User: The target is a Bacillaceae anti-anti-sigma regulatory factor, or possibly one domain of it: MVPITKGIAILPLIGEVDTERATLLLEETLKKANELKLSHLLFDLSGVMIVDTMVAHQIFKIVDALGLLGVKTILIGIRPEVAQTMIQLGIDFSKITIEANLEQALLGLNLTIDTLG

The starting design is a 92-residue minibinder: PFRLLRRLMRENPALARAVRKFARFFARNGGILRVEIHPVEEEPDGYALYNVAMVPEIGDGVYLQSARVRIRPEERDELRREILEFAREAAQ

Where do they meet?

Advisor: The site spans the target's helical Pro80, Ala83, Gln84, Ile87, Gln88, Gln104 and Leu107, strand residues Ile98 and Glu99, and loop residues including Ile78, Asp92, Phe93 and Ala100. The binder presents three strands and its second helix. All structures and binding outcomes here are computed, and none is measured. Each trial mutates the best binder so far, called the template.

User: What does R68F do?

Advisor: Binder Arg68, on the third strand, hydrogen-bonds to the backbone of target Gly90 and rests against Asp92. The mutation ranks worse, with no reliable pose predicted. Phenylalanine has neither a side-chain hydrogen-bond donor nor a positive charge, so it probably suits this acidic loop poorly.

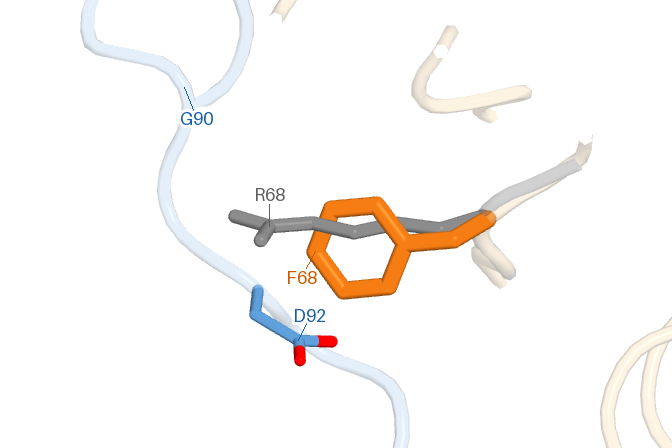
R68F overlaid on the earlier pose near Gly90 and Asp92, with the old side chain gray, the new one orange and target residues blue. The close-ups each come from a single predicted structure, whose polar contacts are dashed; some don't hold up in repeat predictions, and the text doesn't count them.

User: And R28E?

Advisor: Arg28, on the binder's second helix, only grazes target Gln104. The ranking is about the same, though the variant's placement is uncertain. So marginal a contact may make the charge here unimportant.

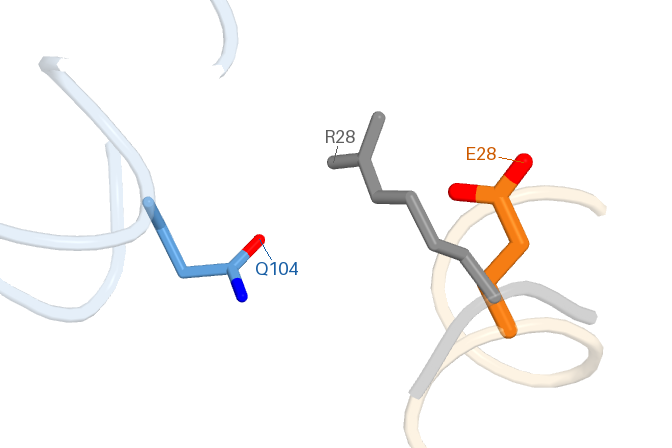
R28E beside target Gln104.

User: What about V62Y?

Advisor: Val62, on the binder's third strand, makes a backbone-to-backbone hydrogen bond with target Ile78 and packs against Pro80 and Ala83. Tyrosine ranks worse, and no dependable pose emerges. Its large ring may not fit where the backbones approach so closely.

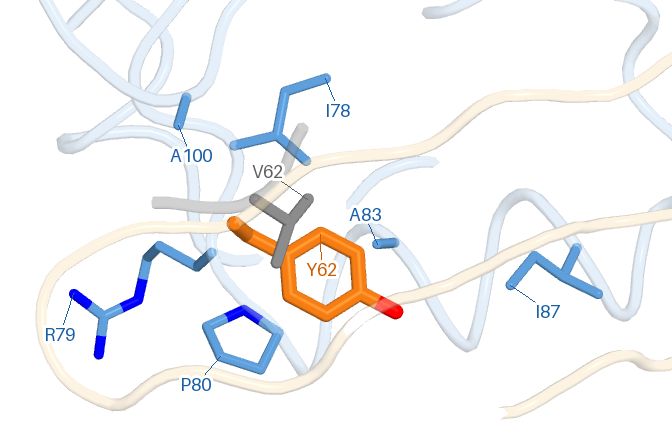
V62Y among target Ile78, Pro80 and Ala83.

User: How does R68Y fare?

Advisor: This again replaces the arginine that meets the target's Gly90 backbone and Asp92. It ranks worse, without a trustworthy pose. Tyrosine can donate a hydrogen bond but fails as phenylalanine does, suggesting that arginine's charge or flexible reach matters.

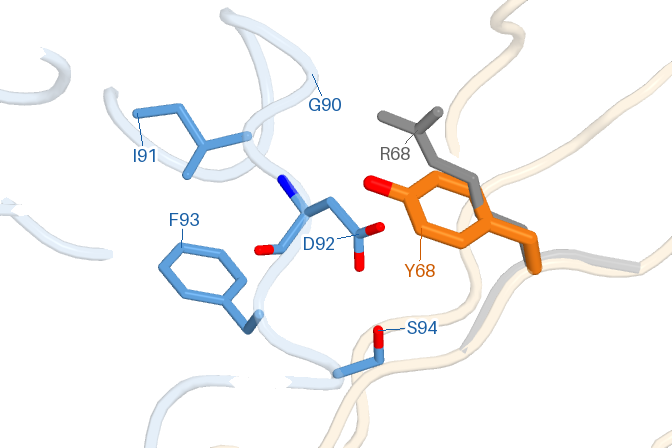
R68Y overlaid on the earlier pose, near target Gly90, Asp92 and Phe93.

User: What happens with H38L?

Advisor: His38, on the binder's first strand, lies against target Ile87. The ranking hardly moves, so the template stays. Leucine touches both Ile87 and Gln88, while binder Glu36 loses its hydrogen bond to target Gln84. The gain and loss may cancel.

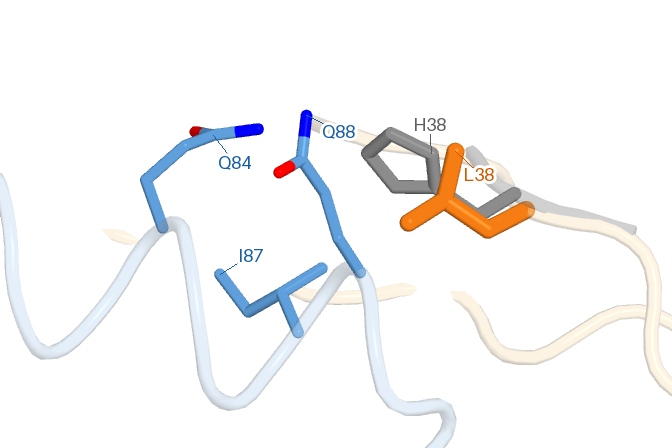
H38L with target Gln84, Ile87 and Gln88.

User: And E57P together with L64A?

Advisor: Glu57, on the binder's second strand, has no lasting target contact. Leu64, on the third, packs against the target's Ile87, Phe93 and Ile98. The pair ranks worse and cannot be placed with confidence. Alanine could leave that hydrophobic patch uncovered, and proline could distort its strand, but their effects cannot be separated.

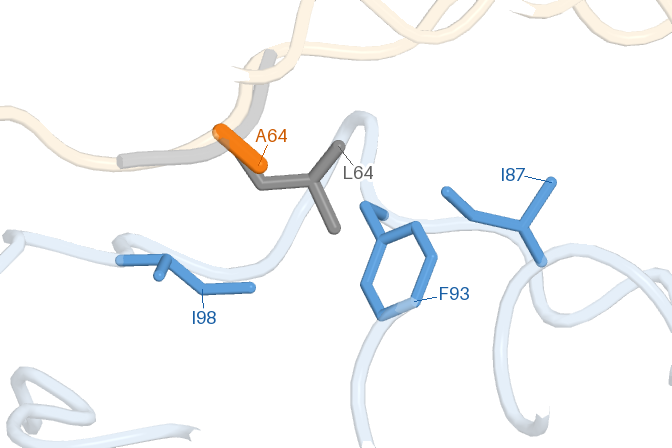
L64A overlaid on the earlier pose, facing target Ile87, Phe93 and Ile98.

User: What does R34T do?

Advisor: Arg34, on the binder's first strand, just brushes target Gln84. The variant ranks level with the template, which is kept. Threonine makes no consistent contact, so arginine's light touch probably contributes little.

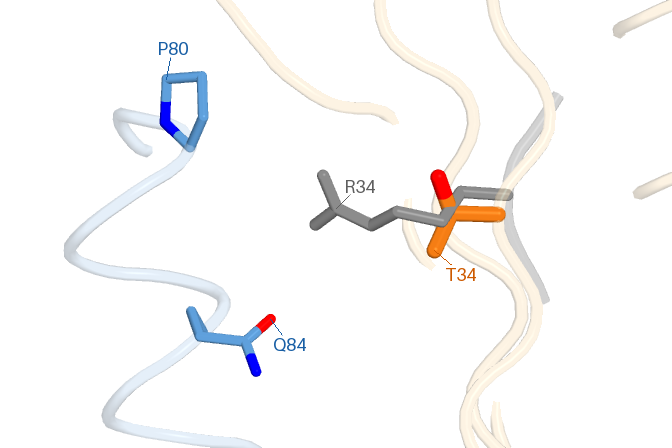
R34T near target Pro80 and Gln84.

User: What about E36Y?

Advisor: Glu36, on the binder's first strand, hydrogen-bonds to target Gln84. This mutation ranks far better and becomes the template. Tyrosine packs against both Gln84 and Ile87, and binder Val62 gains a backbone hydrogen bond with target Ala100. Meanwhile, binder Ser66 loses its hydrogen bond and packing with Phe93, and Arg68 its bond to Gly90. The ring likely covers the target helix more fully and settles the binder into closer backbone pairing, outweighing those losses.

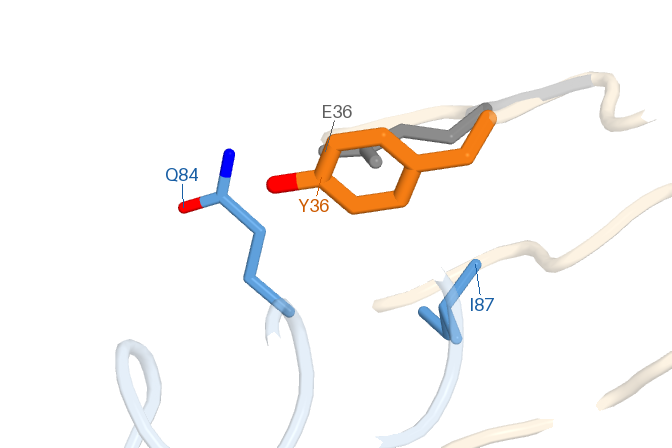
E36Y with target Gln84 and Ile87.

User: And Y36Q?

Advisor: It replaces the binder's ring lying on target Gln84 and Ile87, and ranks far worse. Glutamine hydrogen-bonds to Gln84 and still touches Ile87, but binder Phe25 leaves target Gln104, and the backbone bond from Val62 to Ala100 disappears. As with glutamate, a hydrogen bond seems a poor substitute for broad aromatic packing.

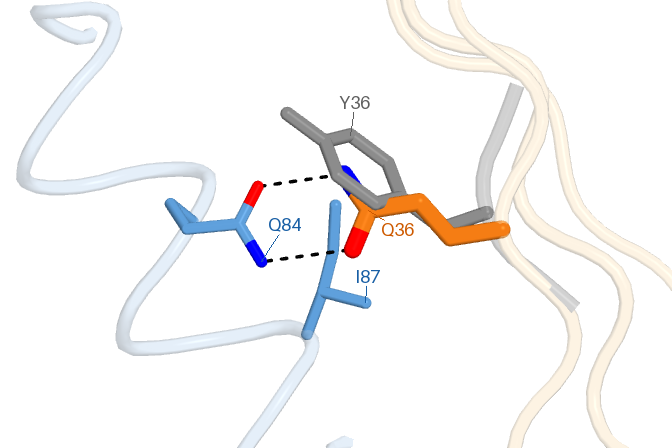
Y36Q with target Gln84 and Ile87.

User: What if Y36R is combined with S66K?

Advisor: Binder Tyr36 covers target Gln84 and Ile87, while Ser66, on the third strand, now only skims target Phe93 and Ser94. Together the mutations rank far worse, leaving no reliable pose. Losing the ring is a plausible cause, given the glutamine result, but lysine may also contribute.

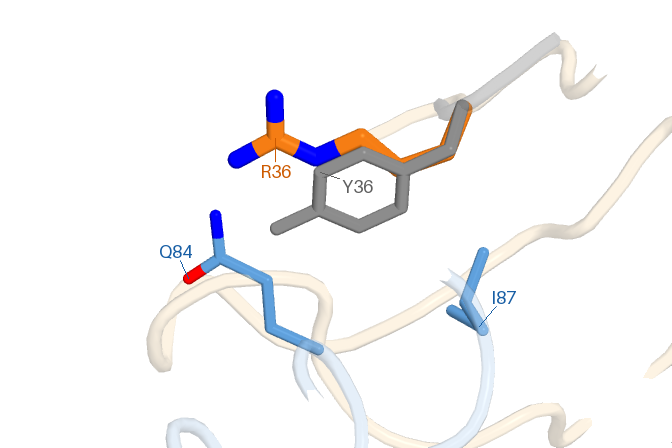
Y36R overlaid on the earlier pose, by target Gln84 and Ile87.

User: How about I58E?

Advisor: Ile58, on the binder's second strand, sits against target Ala100. The result ranks far worse. Glutamate holds no steady contact, and the binder loses the Asn29 hydrogen bond to Gln104, the Tyr36 packing on Gln84 and the Val62 bond to Ala100. Its His38 and Asn51 gain hydrogen bonds to the target backbone at Gln88 and Ile91, and Arg68 packs on Asp92. A charge beside nonpolar Ala100 probably shifts the binder into a less favorable position.

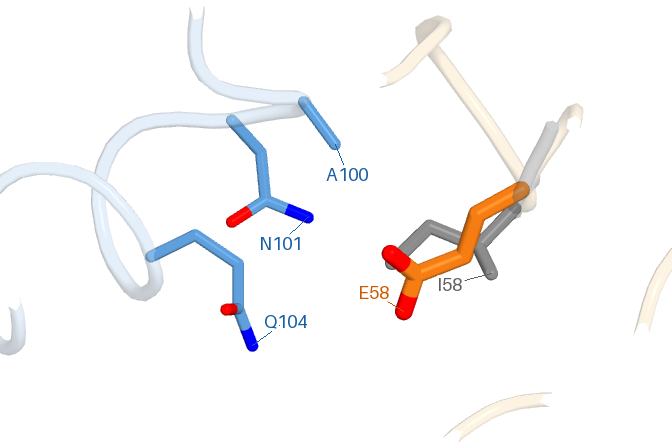
I58E near target Ala100, Asn101 and Gln104.

User: What do V40I and E57Q do together?

Advisor: Val40, on the binder's first strand, has no persistent target contact, and Glu57 lies against target Pro80 in this template. The pair ranks better, and both are carried forward. Ile40 remains off the interface and Gln57 stays on Pro80, while binder Val62 loses touch with Ala83 and Arg68 loses a salt bridge to Asp92. These contacts do not explain the gain, and neither mutation can be credited alone.

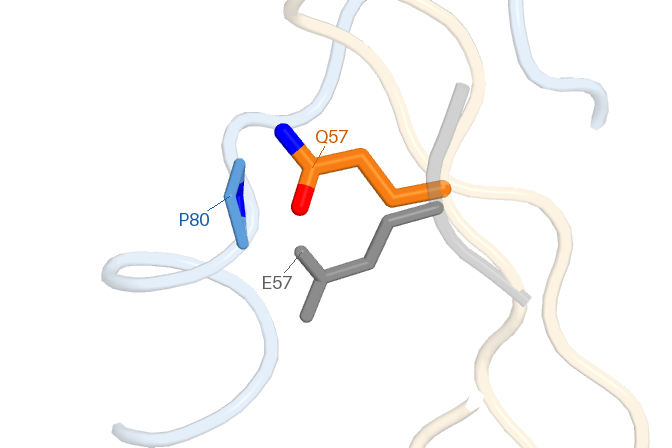
E57Q beside target Pro80.

User: And G61Y with S66I?

Advisor: Both are on the binder's third strand, where Gly61 lightly touches target Ile78 and Ala100, and Ser66 grazes Phe93 and Ser94. This combination ranks far worse, and its pose is unresolved. A ring replacing glycine could crowd the backbone pairing next door, although isoleucine may share the blame.

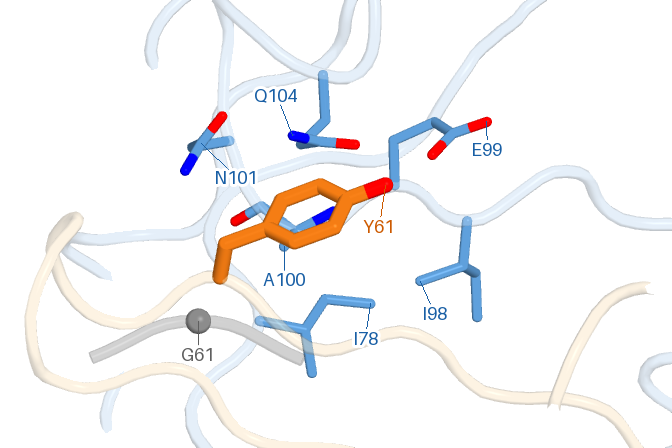
G61Y overlaid on the earlier pose, near target Ile78, Glu99 and Ala100.

User: What comes of H38Q?

Advisor: Binder His38 packs against target Ile87 and Gln88 in this template. Glutamine ranks better, giving a new template. It retains only the Ile87 contact, so extra packing is not the explanation. A flexible polar side chain may fit more comfortably beside Tyr36, though the earlier leucine was tried with Glu36 and is not directly comparable.

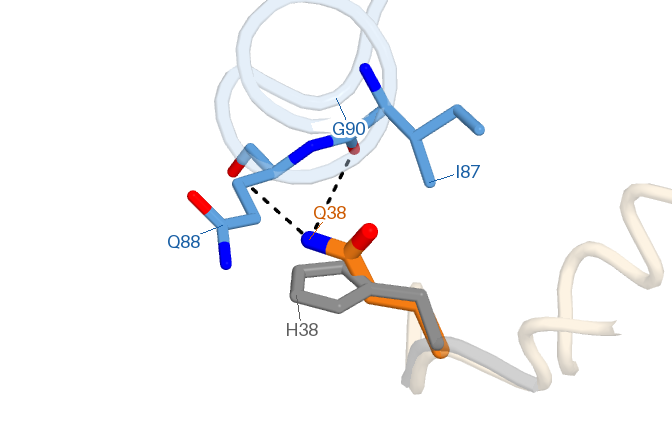
H38Q with target Ile87, Gln88 and Gly90.

User: What about L64F?

Advisor: Binder Leu64 now nestles against target Phe93 and Ile98. With phenylalanine the design ranks far worse, and no convincing pose is found. Hydrophobicity alone seems insufficient, as the rigid ring may be the wrong size or shape. The earlier alanine result fits a preference for leucine's size, but involved a second mutation.

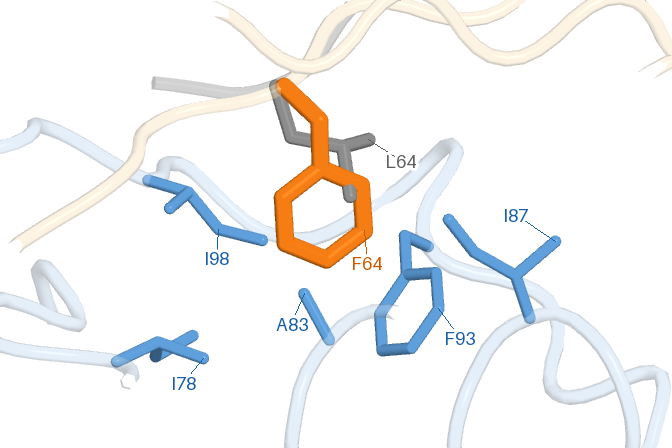
L64F among target Ile87, Phe93 and Ile98.

User: And E41K with V62P?

Advisor: Glu41, on the binder's first strand, makes no regular target contact. Val62 hydrogen-bonds through its backbone to target Ile78 and Ala100, and packs on Ile78 and Pro80. The double mutant ranks far worse and lacks a dependable pose. Proline has no backbone NH to donate and so would likely break this pairing, though lysine's effect is not isolated.

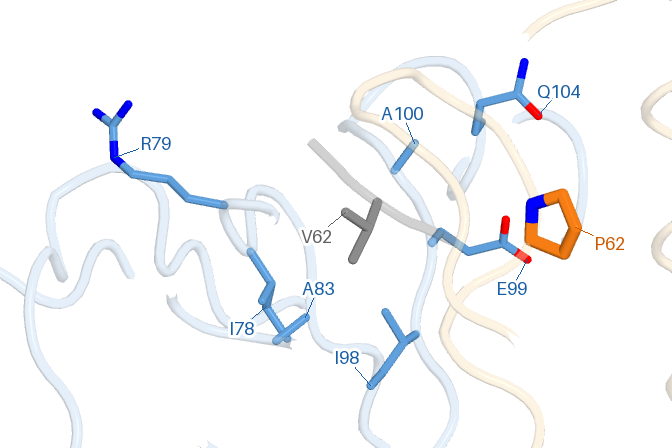
V62P overlaid on the earlier pose, near target Ile78, Ala83 and Ala100.

User: Which design is best overall?

Advisor: The one carrying E36Y, H38Q, V40I and E57Q ranks far better than the start and has a confidently predicted interface.

Its sequence is: PFRLLRRLMRENPALARAVRKFARFFARNGGILRVYIQPIEEEPDGYALYNVAMVPQIGDGVYLQSARVRIRPEERDELRREILEFAREAAQ

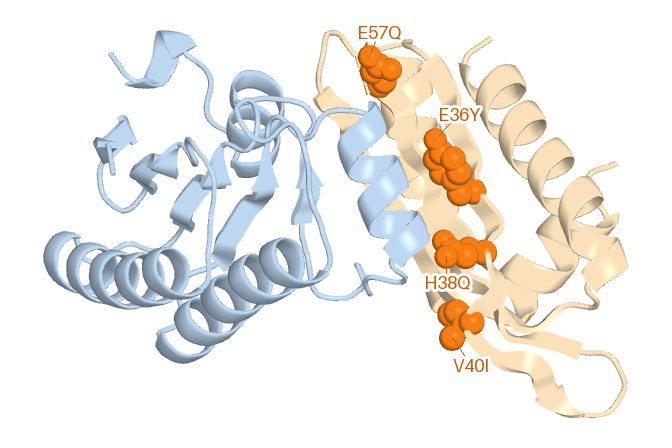
The final complex, with the target pale blue, the binder pale orange and side chains that differ from the start as orange spheres.

User: So what does this target want from a binder?

Advisor: The predictions favor a binder strand that pairs with the target backbone at Ile78 and Ala100, flanked by well-fitted packing. Val62 supplies that pairing with a compact side chain and a free backbone NH. Leu64 covers the target's Phe93 and Ile98, and nonpolar Ile58 meets Ala100 and Gln104.

Against the target helix, they favor an aromatic ring at binder position 36, where tyrosine spans Gln84 and Ile87, and glutamine over histidine at 38. Arginine is preferred to aromatics at 68 and forms a salt bridge with target Asp92 in the final model. Ile40 and Gln57 are supported only as a pair. The binder's Phe25 and Asn29 on Gln104, Ala53 on Ile87 and Tyr63 on Glu99 complete the interface but are untested.

The predictions argue against rings at binder positions 62, 64 and 68, a negative charge at 58, and trading Tyr36 for glutamate or glutamine. Proline at 57 or 62, tyrosine at 61, alanine at 64, arginine at 36, and lysine or isoleucine at 66 also look risky, though each appears only alongside another mutation.